Scientist: The target is a Streptomyces protein containing an activator of Hsp90 ATPase homologue 1/2-like C-terminal domain: MWRAWTEPDRLPHWFGPVLKGIPGPDVEYVLEGRGAHGDTIVCRVLSWEPSTRLRVTWRYTGETESELRLDLSPTEDGGTRLLLEHVGFGPEADPVDYAAGWHMYTDNLEAHLAGTPGVADSDARWMELMPVYAAASAD

The starting nanobody, numbered sequentially rather than by an antibody scheme, is: QVQLVESGGGLVQSGDSLRLSCTASGRTFSDYFMGWYRQAPGKRRELVADISRTDLIYYADSVKGRFTISRDNTKDTVYLQMNSLKPEDTAVYYCNARDFEDFKSYWGKGTQVTVSS

How does it sit?

Colleague: CDR3 reaches across the target's D97 to Y105 stretch and neighboring strands. CDR1, CDR2 and the framework lie along the target's helical surface from S122 to A138. Every structure and binding outcome here is computed, not measured.

Scientist: Binder S52 hydrogen-bonds to target D123, and binder Y58 rests on target M130 and P131. Is S52I+Y58F expected to enhance or reduce affinity?

Colleague: To reduce it greatly, with no reliable pose. Both mutations remove a hydroxyl. Losing the one beside D123 may matter more, but their effects aren't separated.

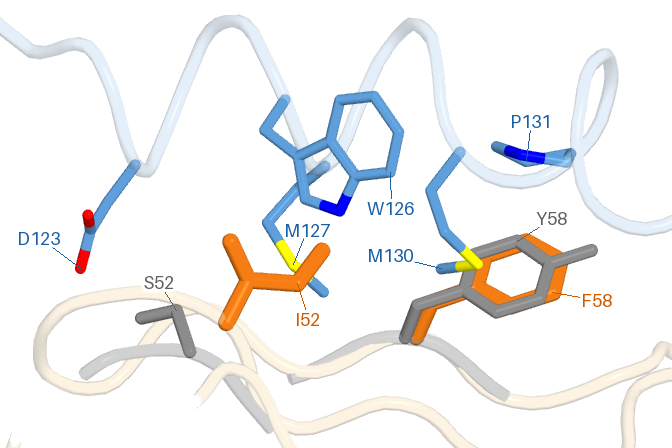
S52I+Y58F overlaid on the earlier pose near target D123, M130 and P131, with old side chains gray, new ones orange and target residues blue. Here and below, any dashes link polar atoms that lie close in one sampled model; the text goes by what most predictions agree on, which may be fewer bonds.

Scientist: Binder R98 forms a salt bridge with target D97 and touches W126. How does R98V change affinity?

Colleague: Probably lowers it sharply, and placement becomes uncertain. Valine may be too short and nonpolar for this spot.

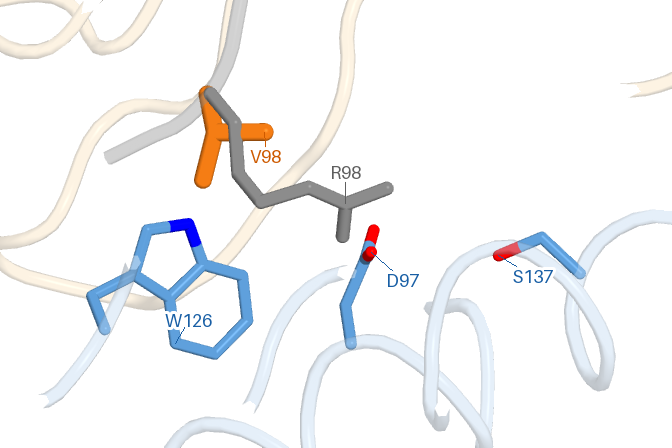
R98V overlaid on the earlier pose near target D97 and W126.

Scientist: Binder F33 lies against target D123, W126 and M127. Evaluate F33Y: better, worse or equivalent?

Colleague: A much worse binder, by prediction, without a dependable pose. Only a hydroxyl is added, and the contacts don't explain why it hurts in this sequence.

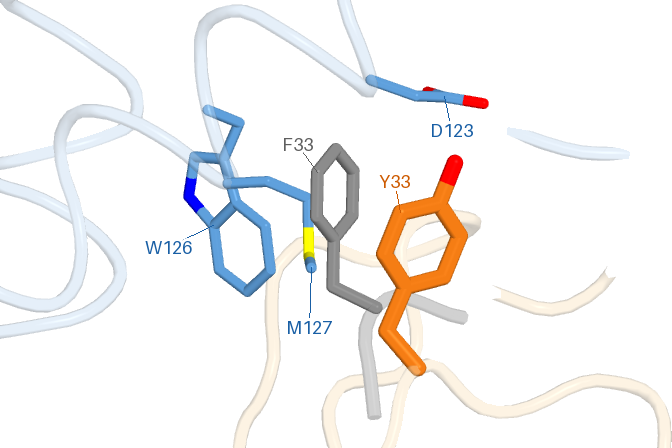
F33Y beside target D123, W126 and M127.

Scientist: Binder L56 touches target D123, A124 and M127, while binder E101's backbone bonds to target Y105. Does L56F+E101D make it stickier?

Colleague: No, far less sticky in the model. Both positions keep their partners, but contacts elsewhere shift: binder F100 gains some, while Y58, R98 and K104 lose some. The bulkier ring or shorter acid might disturb the fit.

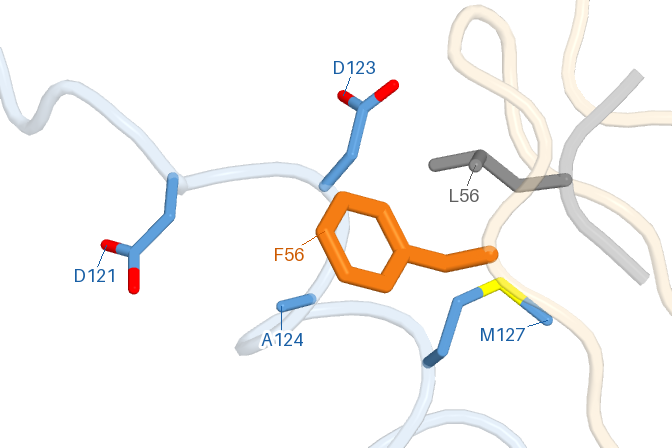
L56F beside target D123, A124 and M127.

Scientist: Binder F100 nestles against target M104 and W126. Does F100W leave binding intact?

Colleague: Yes, and predicted binding improves, making this the current lead. Tryptophan keeps both partners and reaches target Y105. Its larger ring probably fills this hydrophobic patch better, outweighing lost CDR2 hydrogen bonds to target S122 and D123.

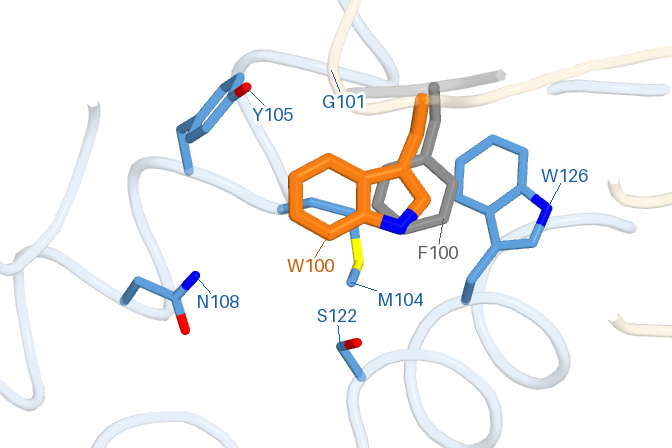
F100W among target M104, Y105 and W126.

Scientist: Binder R53 pairs with target D123, and binder L56 touches D123, A124 and M127. Against the current lead, does R53E+L56Y improve binding?

Colleague: No, predicted binding declines steeply, with no trustworthy pose. Glutamate likely repels D123, though a ring at 56 could also contribute.

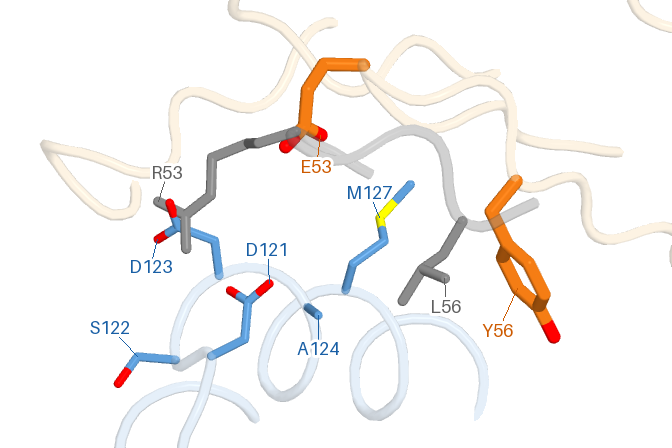
R53E+L56Y near target D123, A124 and M127.

Scientist: Binder F103 sits among target F15, W58, Y60, Y98, G101, W102 and Y105, and binder K104 pairs with target E63. Should F103N+K104H enhance or reduce affinity?

Colleague: It's expected to reduce it greatly, and the pose is unresolved. Small, polar asparagine probably leaves that aromatic pocket unfilled, while mostly neutral histidine is a poor salt-bridge partner.

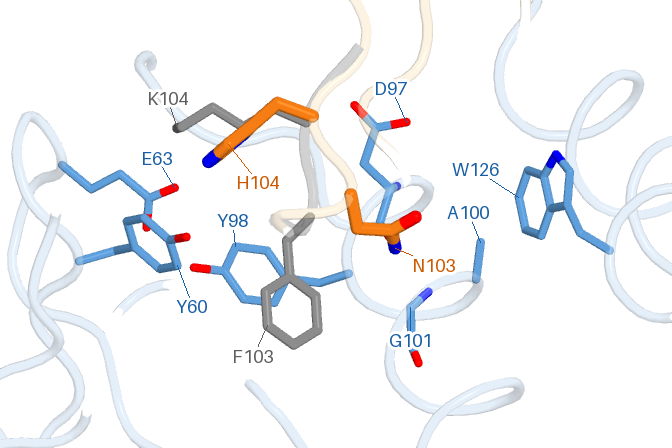
F103N+K104H overlaid on the earlier pose near target Y60, E63 and Y98.

Scientist: Binder S52 now touches target D123 and M127, and binder W100 meets target M104, Y105 and W126. What does S52H+W100L do to affinity?

Colleague: Probably lowers it a lot, leaving no credible placement. Histidine may crowd position 52, and leucine offers less surface than tryptophan.

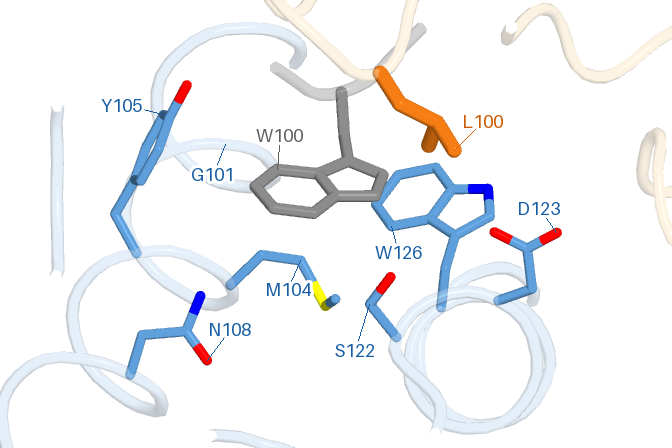
W100L overlaid on the earlier pose near target M104, Y105 and W126.

Scientist: Binder F33 contacts target D123, W126 and M127, whereas binder D102 only grazes target R34 and Y60. How does F33Y+D102S rate?

Colleague: A better predicted binder, and the new lead. Y33 hydrogen-bonds to target D123 while losing M127, binder S52 regains its bond to D123, and S102 stays peripheral. Since F33Y fares badly in the starting design, its value may depend on W100, S102 or both.

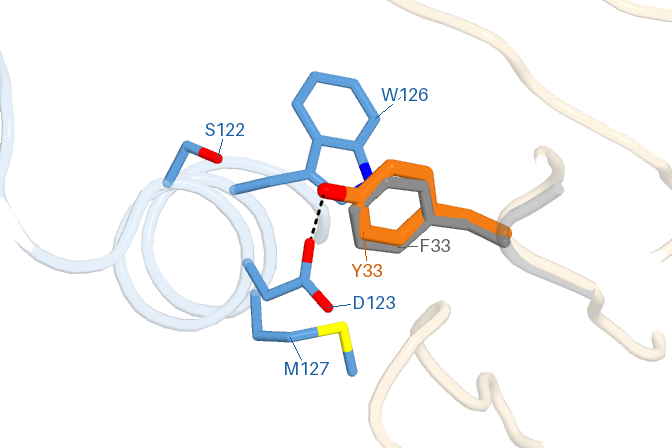
F33Y near target S122, D123 and W126.

Scientist: Binder Y33 bonds to target D123 and touches W126. Binder S105 bonds to target D97 through backbone and side chain. Is Y33R+S105G stickier?

Colleague: No, it's modelled as far less sticky, with uncertain docking. Losing the ring against W126 or the hydroxyl beside D97 could explain that.

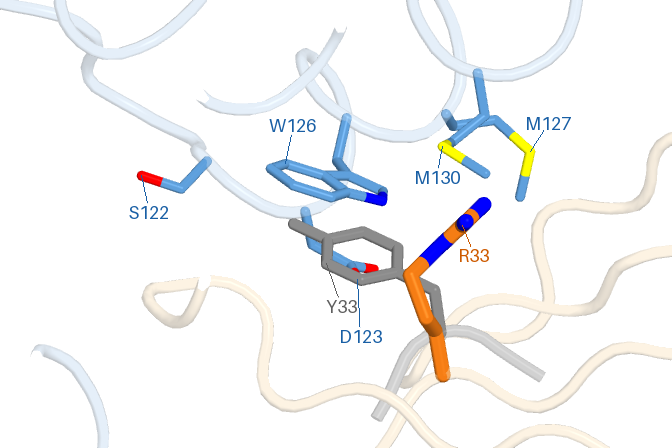
Y33R near target D123, W126 and M127.

Scientist: Binder R27 bonds to target G35's backbone and touches A36, while binder S102 skims target R34, G35 and Y60. Does binding survive R27Q+S102G?

Colleague: Yes, essentially untouched in the prediction, so the current lead stays. Q27 has no steady contact and G102 remains marginal. Binder Y32 picks up target A36 and H37, perhaps compensating at this edge.

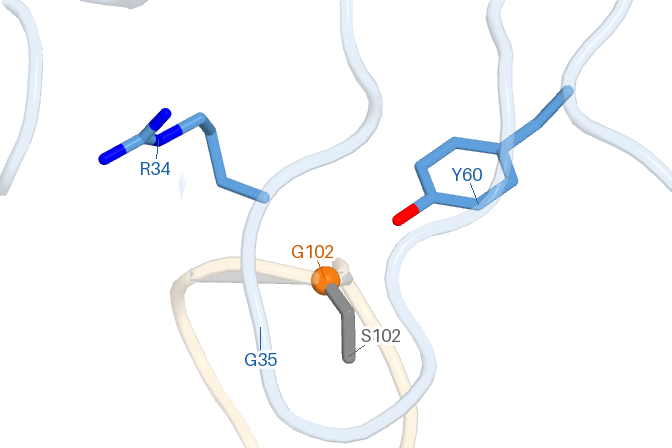
S102G near target R34, G35 and Y60.

Scientist: Binder E101 touches target R34 and bonds through its backbone to Y105, while binder S105 holds target D97. Does E101N+S105K improve on the current lead?

Colleague: No, computed binding falls heavily, and no pose is convincing. Lysine complements D97's charge but may not fit serine's close bonding geometry. Removing the acid near R34 could also cost.

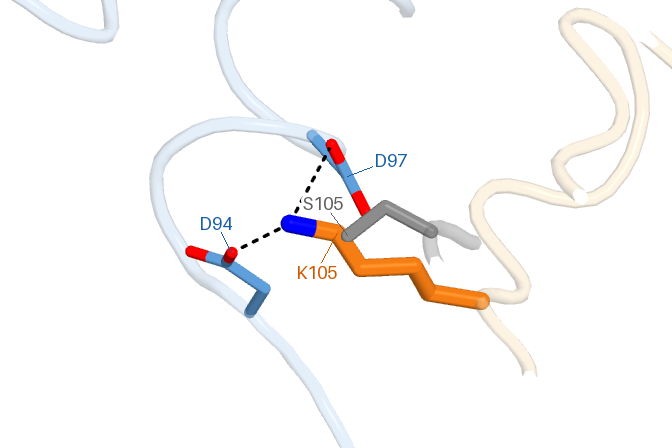
S105K near target D94 and D97.

Scientist: Binder S52 and S105 hydrogen-bond to target D123 and D97, respectively. Is S52L+S105L expected to enhance or reduce affinity?

Colleague: To reduce it greatly, again without a reliable pose. Both put a bulky hydrocarbon beside a carboxylate, which probably prefers a small hydrogen-bond donor.

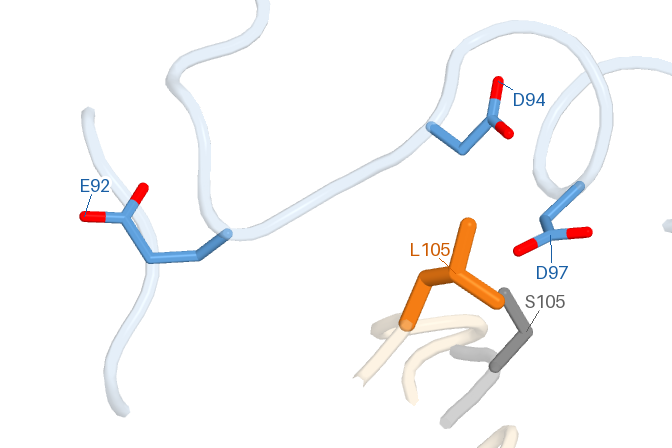
S105L near target E92, D94 and D97.

Scientist: Binder D99 just brushes target G35. How does D99E change affinity?

Colleague: Probably lowers it sharply. Glutamate only grazes target R34 and G35, so the contacts don't explain the drop.

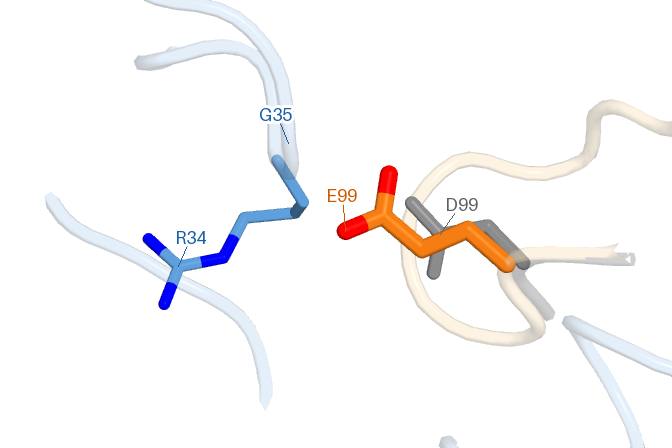
D99E near target R34 and G35.

Scientist: Binder R98 pairs with target D97 and touches W126, and binder D99 brushes target G35. Is R98H+D99E better, worse or equivalent?

Colleague: Better, by prediction, and it becomes the lead. H98 keeps W126 but loses the salt bridge, and E99 grazes target R34. Binder Y33 and L47 gain target M127 and P131, respectively. Since D99E alone fares badly, histidine makes the difference in this pairing, perhaps because its ring suits W126. R98H alone is untested.

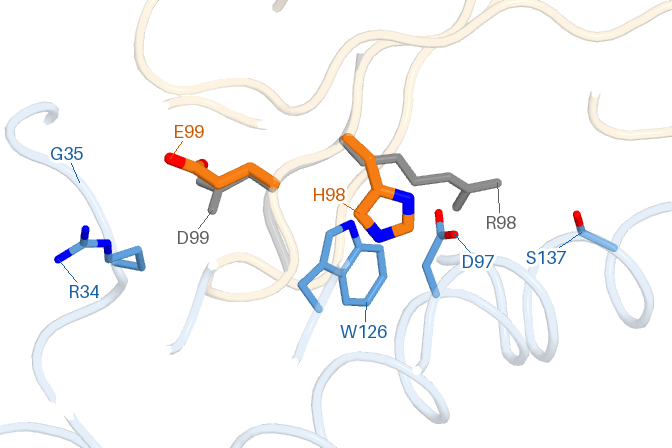
R98H+D99E near target R34, D97 and W126.

Scientist: Which design is best overall?

Colleague: That one, carrying F33Y+R98H+D99E+F100W+D102S. It's predicted to bind far better than the start, with a confident interface: QVQLVESGGGLVQSGDSLRLSCTASGRTFSDYYMGWYRQAPGKRRELVADISRTDLIYYADSVKGRFTISRDNTKDTVYLQMNSLKPEDTAVYYCNAHEWESFKSYWGKGTQVTVSS

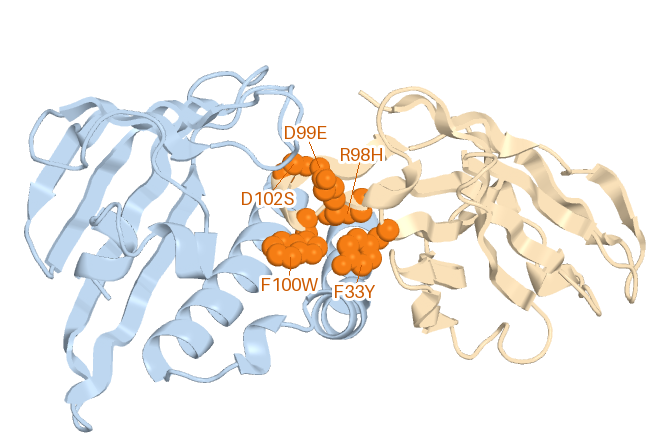
The final complex, with the target pale blue, the binder pale orange and mutated side chains as orange spheres.

Scientist: What does this target want from a binder?

Colleague: The predictions favor rings on its hydrophobic surfaces: binder F103 in the aromatic pocket, W100 against target M104, Y105 and W126, and Y33 and H98 beside W126. Its acids suit small donors and positive partners: binder S52, T54 and R53 at target D123, S105 at target D97, and K104 at target E63. Binder L56, Y58 and the framework cover the helical surface beyond D123.

The predictions disfavor bulk at binder 52, 56 and 105, an acid at 53, and smaller nonaromatic residues at 100 and 103, though that evidence comes from paired mutations. Valine at 98 is disfavored on its own. Positions 27 and 102 look tolerant, while Y33 and E99 succeed only alongside other mutations.